Scientist: The target is a DUF1858 domain-containing protein from a Candidatus Woesearchaeota archaeon.

Target sequence: MKAIRKDMMIGEAISVNPAVADVLLDRGIHCIGCGGMTFETLEQGLKAHGVRGGQIDKIVEEINKPKALVITTSAEDIISGMMKKKNYKYLRLEEKDKKIKLVLEGKKKKNDKEIKEKGIKVIFDKKYAKKFKNIMIDYSAGAGGFTIK

Starting minibinder: GREEAERILFEHFREFQEIAEEYLEKNPEKVPEFFEGDNMLKLFDWALIQRLRRRGYSREEIREQNRVELENLEELRRLGRELERRVYERLRQ

In silico complex, binder last:
């Protein structure tokens, strides 16, 4: 996955790594669309909200760390709503046509591995353990819905 | 409801376009990247949803807003192409 940089425009950084959006949300950065800050670099936006240069470097480093599975806040909002509506307990990852598919299920199967991300119980057949790594599940209406990288 | 979510969508997109146009006029080197692929709409989507979360909209209201944005995605793409055309025309002057 391409590394994000502090000199990237915020929109580019979010497109490359959607976890950027969560980091900005967690730090209370939410008026970027007001006054033009939305169009600045990640560094400029963070500085405008009082984040110091050393902290900015640490934030970028953390975002770029490899993670086994990430579910963004935007994706979790949608998934948890669907799970609650139909009382599904698990989000299954499957491979179909060389793509990862998301399936809501009520029960685990014998060979499932389970991991938890953002309070969501994610399952997949353990035969996929090496194949299903470094997965990012995001949701953006601007991108047409769910994206899995 | 749906009518309210559509009003919110297009009011914020109009504001977004005005701010973007001003920004890109001052930063012409950013123009190709800004309009590449879905970059502009991803930024707009993120900015809108973050604003609604900050304003205390419920998770269900956010889901409805996302649904309405998807339903209007082709219109937003058309408006984005118009913005791109205007930006490039201004840069030629």
């Amino acid at each position: 996955m391409k590394a994000i940089r502090k000199d990237m425009m915020i929109g580019e950084a979010i497109s490359v790594n959607p976890a950027v959006a969560d980091v900005l949300l967690d730090r209370g950065i939410h008026c970027i669309g007001c006054g033009g800050m939305t169009f600045e670099t990640l560094e400029q936006g963070l500085k405008a909200h009082g984040v110091r240069g050393g902290q900015i470097d640490k934030i970028v480093e953390e975002i770029n760390k490899p993670k086994a599975l990430v579910i963004t806040t935007s994706a979790e909002d949608i998934i948890s709503g669907m799970m609650k509506k139909k009382n599904y307990k698990y989000l299954r990852l499957e491979e179909k046509d060389k793509k990862i598919k998301l399936v809501l299920e009520g029960k685990k199967k014998k060979n499932d591995k389970e991991i938890k991300e953002k309070g969501i119980k994610v399952i997949f057949d353990k035969k996929y353990a090496k194949k299903f790594k470094n997965i990012m599940i995001d949701y953006s209406a601007g991108a047409g819905g769910f994206t899995i990288k | 409801g749906r009518e309210e979510a559509e009003r919110i969508l297009f009011e914020h997109f109009r504001e977004f376009q005005e701010i973007a146009e001003e920004y890109l006029e001052k930063n012409p080197e950013k123009v190709p990247e800004f309009f590449e692929g879905d970059n502009m709409l991803k930024l707009f989507d993120w900015a809108l949803i973050q604003r609604l979360r900050r304003r205390g909209y419920s998770r269900e209201e956010i889901r409805e807003q996302n649904r309405v944005e998807l339903e209007n995605l082709e219109e937003l793409r058309r408006l984005g192409r118009e913005l791109e055309r205007r930006v490039y025309e201004r840069l030629r002057q």

Colleague: All structures and binding effects here are predicted, not measured.

Scientist: The first round makes I19L and K42R in the binder, where I19 touches target F39 and K42 touches target A143. Weaker or stronger?

Colleague: Stronger, by prediction, so this becomes the incumbent, the design to beat. L19 keeps F39. R42 keeps A143 and adds a hydrogen bond to target S15 and a salt bridge to D138. Arginine's broad, charged tip plausibly helps, though the substitutions come together.

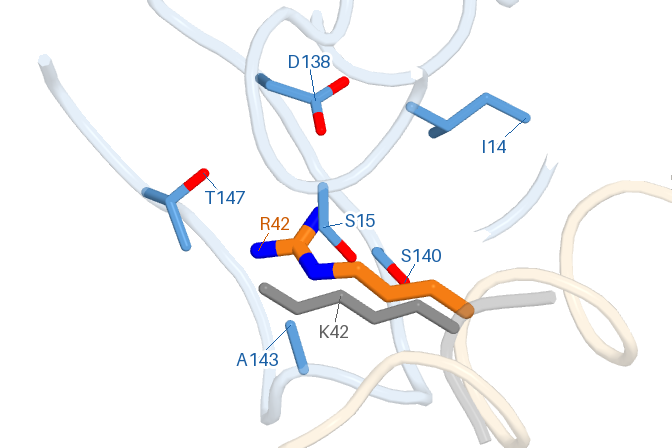
Binder K42R near target S15, D138 and A143, with the old side chain gray, the new one orange and target residues blue. Each close-up shows one of several predicted models, with close polar atoms joined by dashes; the text counts only contacts that most of the models share.

Scientist: Next come E36K and W46F. Loop residue E36 has no steady partner, while W46, on helix 3, meets target I10, I14, A21, L24 and I29. How would you categorise the pair?

Colleague: Affinity-enhancing in the model, and both carry forward. K36 forms a salt bridge with target E12, and F46 keeps those hydrophobic partners except I10. Better charge matching, a better-fitting ring, or both may be responsible.

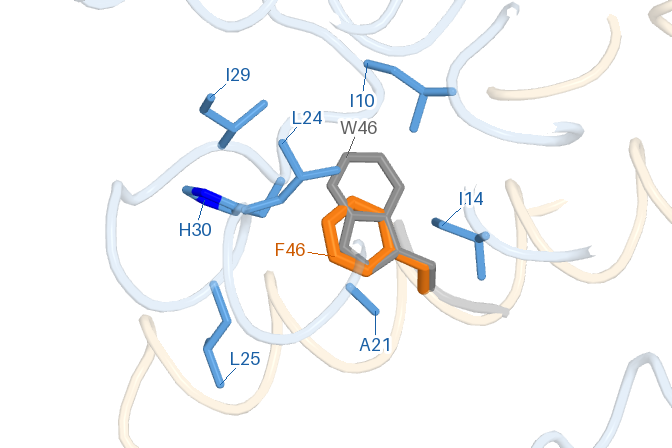
Binder W46F among target I10, I14, A21, L24 and I29.

Scientist: Would L19V with R59E leave binding unaffected? L19 lies against target I32 and F39. R59, on helix 4, pairs with target E76 and D77 and hydrogen-bonds to S80.

Colleague: No, predicted binding drops sharply, and the incumbent stays. V19 reaches only F39, while E59 puts a negative charge beside D77. Trading salt bridges for repulsion probably hurts, and the shorter valine may too.

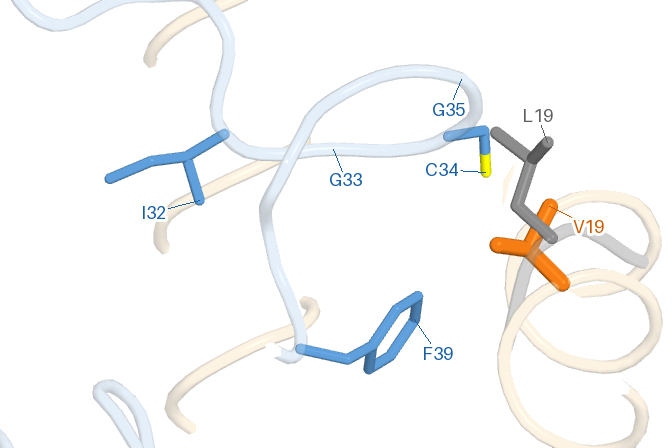
Binder L19V near target I32 and F39.

Scientist: Binder A47, on helix 3, touches target I32. Would A47I strengthen the grip?

Colleague: Yes, the modelled grip strengthens, and A47I joins the incumbent. Isoleucine reaches target C31, I32 and M37, and binder H12, E15 and F16 now also meet M37. The larger side chain seems to fill spare room and may help seat M37 against helix 1.

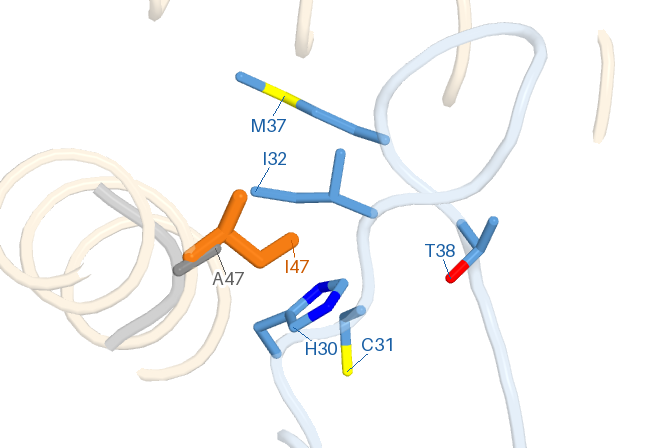
Binder A47I beside target C31, I32 and M37.

Scientist: What do F16L and L19F do to complex formation? Both original helix 1 residues contact target M37 and F39, and L19 also meets G36.

Colleague: It is predicted to be disfavoured, so neither is kept. L16 only grazes F39, and F19 retains F39 alone. Binder H12 and E15 lose M37 as well. Swapping the ring and the branched chain preserves composition, so their placement appears to matter.

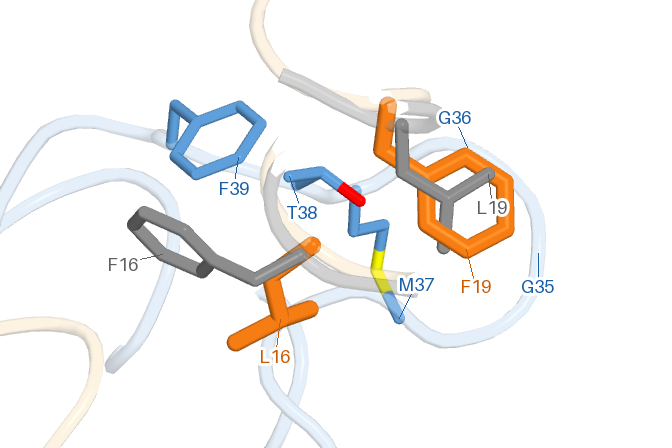
Binder F16L and L19F near target G36, M37 and F39.

Scientist: Binder F34, on helix 2, rests against target M9 and F39. Does the F34M variant lose affinity?

Colleague: Yes, the computed loss is large, and F34 stays. Methionine touches the same residues, so its own contacts don't explain this. Helix 1 loses contacts with target M37, perhaps because a flexible chain supports the interface less well than a rigid ring.

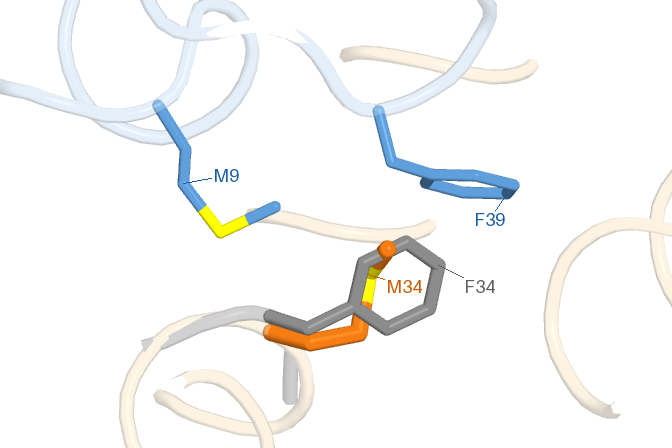
Binder F34M beside target M9 and F39.

Scientist: Weaker or stronger with D45A and R54Q, both on helix 3? D45 hydrogen-bonds to target S140 and the backbone of A141 and G142, and R54 to target H30.

Colleague: Much weaker in the prediction, so both are dropped. A45 merely brushes S140 and G142, and Q54 touches H30 without the hydrogen bond. Losing these polar anchors is the likely cost, in unknown shares.

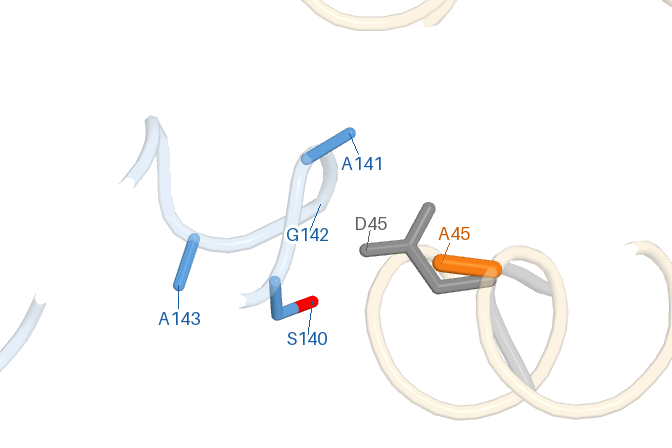
Binder D45A near target S140, A141 and G142.

Scientist: How would you class F46H with R63L? F46 now contacts target I14, A21, L24, I29, H30 and C31. R63 hydrogen-bonds to target S80 and the D77 backbone, and touches G81.

Colleague: Strongly affinity-reducing, as modelled, and the incumbent holds. H46 keeps just I14 and A21, while L63 meets target I78 instead. Histidine is probably too polar for this hydrophobic patch, and leucine's side chain cannot hydrogen-bond.

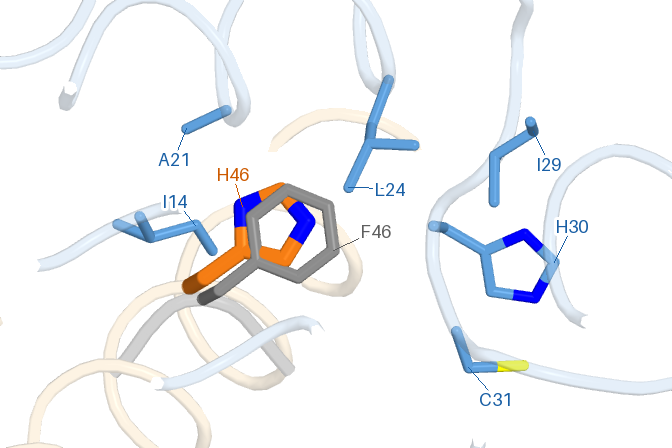
Binder F46H among target I14, A21, L24 and I29.

Scientist: Is binding unaffected by E15W and R42N? E15 touches target M37, while R42 lies against target I14 and S15 and pairs with D138.

Colleague: No, it is expected to drop, so neither survives. W15 only skims target G33. N42 hydrogen-bonds to S15 but, short and neutral, offers no salt bridge. That loss and reduced packing around M37 could both contribute.

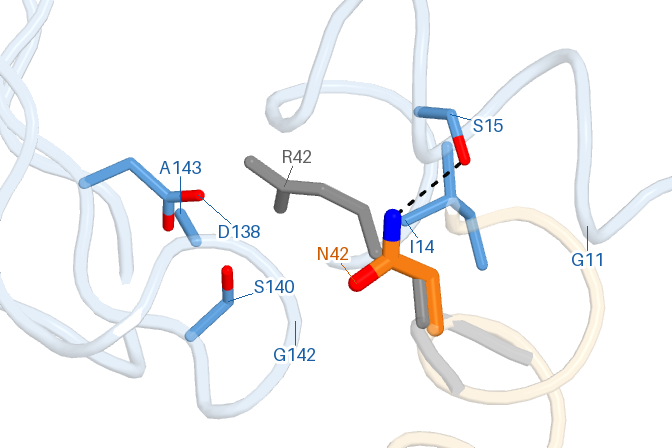
Binder R42N near target I14, S15 and D138.

Scientist: This round brings H12R and F46Y. H12 meets target M37, and F46 occupies the patch around target I14 and L24. Does the grip tighten?

Colleague: No, the predicted grip weakens greatly, and both are discarded. R12 has no stable partner. Y46 hydrogen-bonds to the backbone of target I29 but loses H30 and C31. The hydroxyl may shift the ring unfavourably, though H12R could also be responsible.

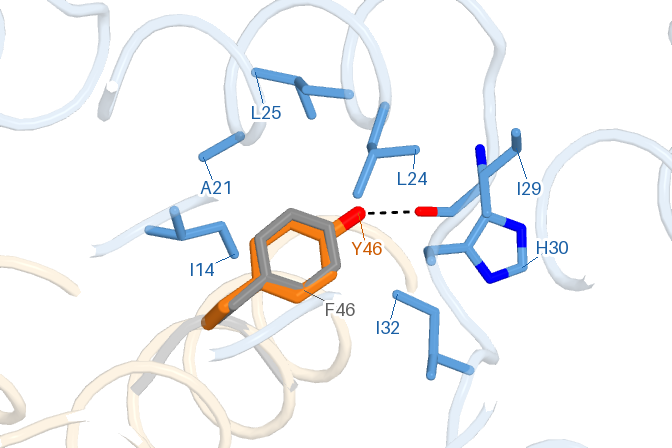
Binder F46Y among target I14, A21, L24 and I29.

Scientist: How does complex formation fare with A20R and I47L? A20 touches target F39, and I47 touches target C31, I32 and M37.

Colleague: It is predicted to be heavily disfavoured, leaving the incumbent in place. R20 still meets F39, but L47 keeps only I32, and helix 1 loses M37 contacts. Leucine's different branching may fit poorly, and arginine may be too bulky at position 20.

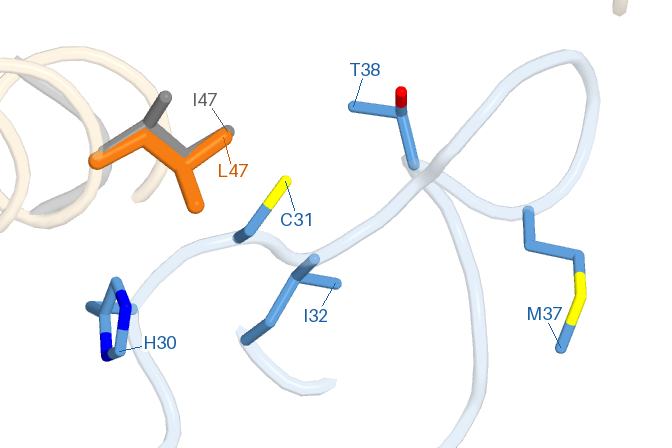
Binder I47L beside target C31, I32 and M37.

Scientist: Do H12V and Q50L cost affinity? H12 contacts target M37, while Q50, on helix 3, touches target L25 and H30.

Colleague: Yes, a great deal in the model, so neither stays. V12 makes no steady contact, L50 keeps only L25, and binder F46 loses target H30 and C31. Glutamine's length and polar end may suit the edge of this hydrophobic patch.

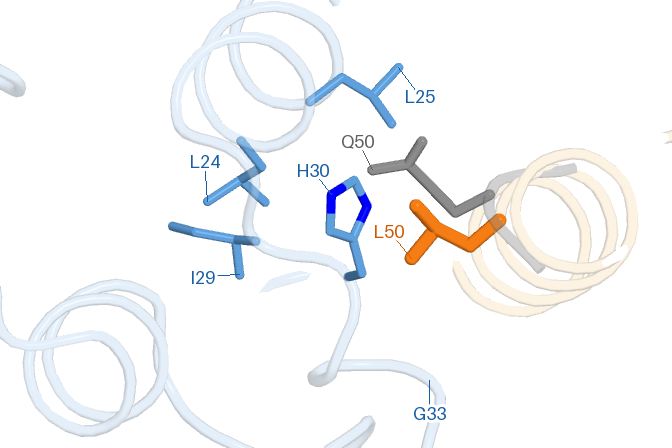
Binder Q50L near target L25 and H30.

Scientist: Now R42F and R53A. These arginines form salt bridges with target D138 and D77, respectively. Weaker or stronger?

Colleague: Far weaker, as computed, and the arginines remain. F42 lies against target S15, G142 and A143, while A53 has no lasting contact. The ring's packing apparently cannot make up for the lost charge pairs.

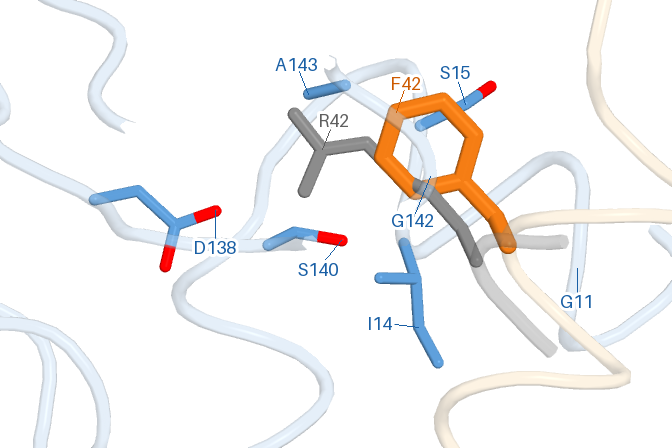
Binder R42F near target S15, D138, G142 and A143.

Scientist: R42K alone keeps the charge of the arginine that meets target I14, S15 and D138. Enhancing, reducing or neutral?

Colleague: Affinity-reducing, by prediction, so R42 stays. Lysine touches S15, loses I14 and the D138 salt bridge, and sits near the positive target K149. This isolates arginine's advantage, which probably comes from its reach and shape.

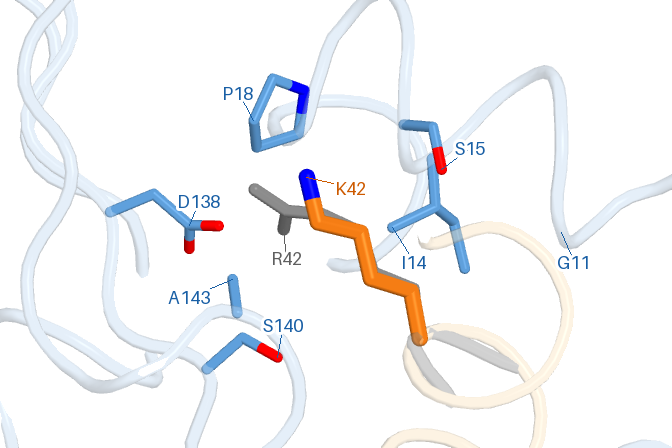
Binder R42K near target I14, S15 and D138.

Scientist: Would D45Q leave binding unchanged? D45 hydrogen-bonds to target S140 and the backbone of A141 and G142.

Colleague: No, modelled binding falls steeply, and D45 is retained. Q45 keeps the S140 bond and touches A141, but the backbone bonds vanish. A short carboxylate seems better suited to accepting hydrogen bonds from this loop's backbone.

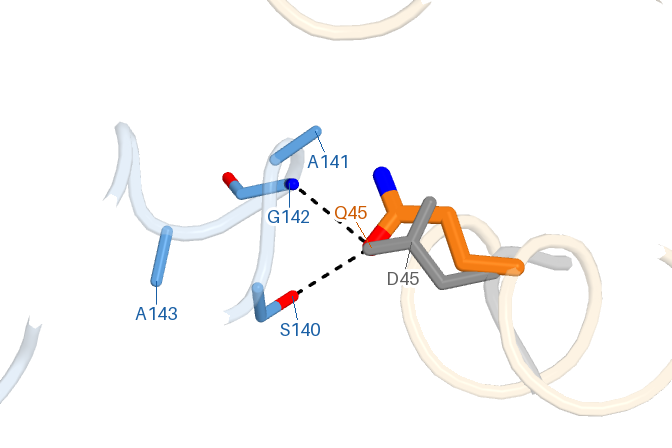
Binder D45Q beside target S140, A141 and G142.

Scientist: Would R42F with E69A strengthen the hold? R42 engages target I14, S15 and D138, and E69, on helix 4, touches target A141.

Colleague: No, the predicted hold is much weaker, and the incumbent stands. F42 again meets target S15, G142 and A143 without a salt bridge, and A69 scarcely reaches A141. Every replacement for R42 loses D138, suggesting a common cause, though E69A may contribute.

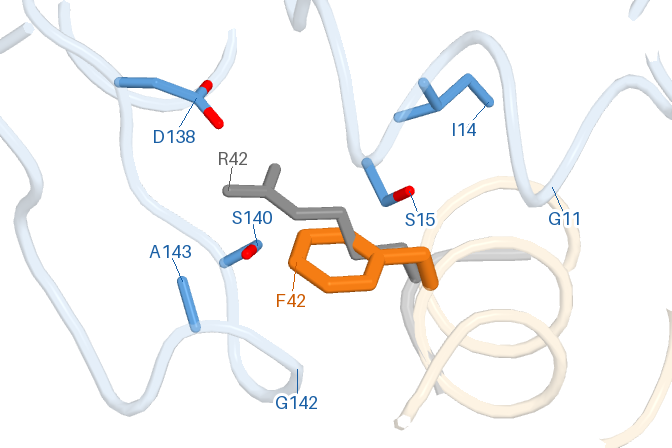
Binder R42F beside target I14, S15, D138 and A143.

Scientist: What is the outlook for the complex with F16Y and N39K? F16 contacts target M37 and F39. Binder N39 touches target G11 and E12 and hydrogen-bonds to S15.

Colleague: Its formation is predicted to be strongly disfavoured, so neither is adopted. Y16 keeps only F39, and K39 touches E12 and S15 with no hydrogen bond or salt bridge. The added hydroxyl and the longer chain may each spoil a close fit.

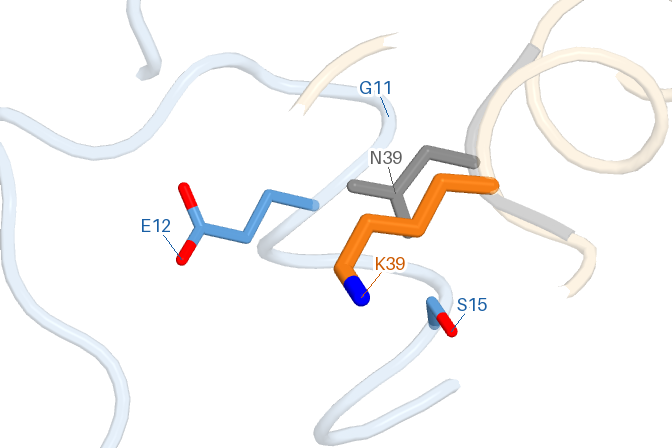
Binder N39K near target G11, E12 and S15.

Scientist: Binder Q50 touches target L25 and H30. Does Q50V lose affinity?

Colleague: Yes, the predicted loss is large, and Q50 stays. V50 keeps H30 but loses L25, and helix 1 loses contacts with target M37. Since leucine keeps only L25, glutamine's advantage may lie in spanning both neighbours.

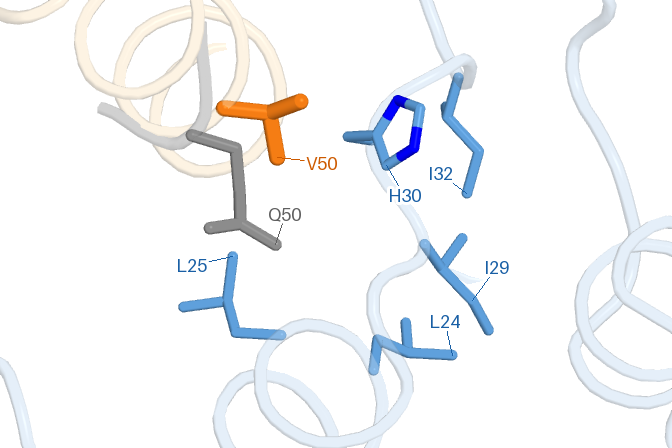
Binder Q50V near target L25 and H30.

Scientist: Which design comes out best?

Colleague: The incumbent carrying I19L, E36K, K42R, W46F and A47I. It is predicted to bind far better than the start, with a confidently modelled interface.

Final sequence: GREEAERILFEHFREFQELAEEYLEKNPEKVPEFFKGDNMLRLFDFILIQRLRRRGYSREEIREQNRVELENLEELRRLGRELERRVYERLRQ

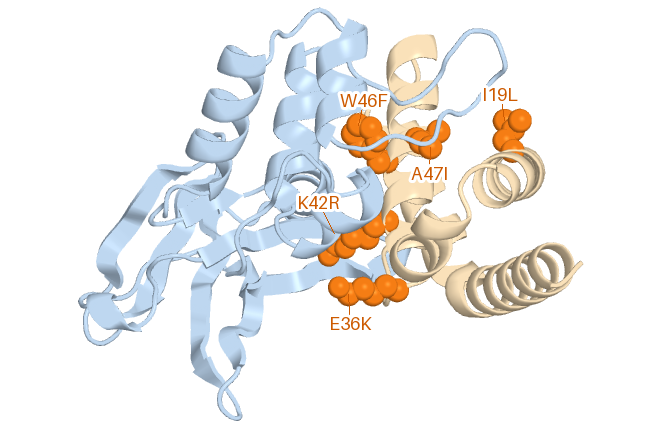
The final complex, with the target pale blue, the binder pale orange and side chains that differ from the start as orange spheres.

Scientist: What does this target want from a binder?

Colleague: The predictions favour closely fitted hydrophobic side chains: phenylalanine at binder position 34 against target M9 and F39, and isoleucine at 47 against target C31, I32 and M37. They also favour arginine at 42 for target D138, aspartate at 45 for the target backbone after S140, and glutamine at 50 for target L25 and H30. Single substitutions support each of these.

Paired substitutions give less certain support to binder F46 in the hydrophobic patch, F16 and L19 around target M37 and F39, K36 opposite target E12, and R53, R59 and R63 around target D77.

The predictions argue against removing or reversing those charges, putting polar rings at 46, and assuming that similar side chains are interchangeable. Even lysine at 42 or methionine at 34 lowers predicted binding.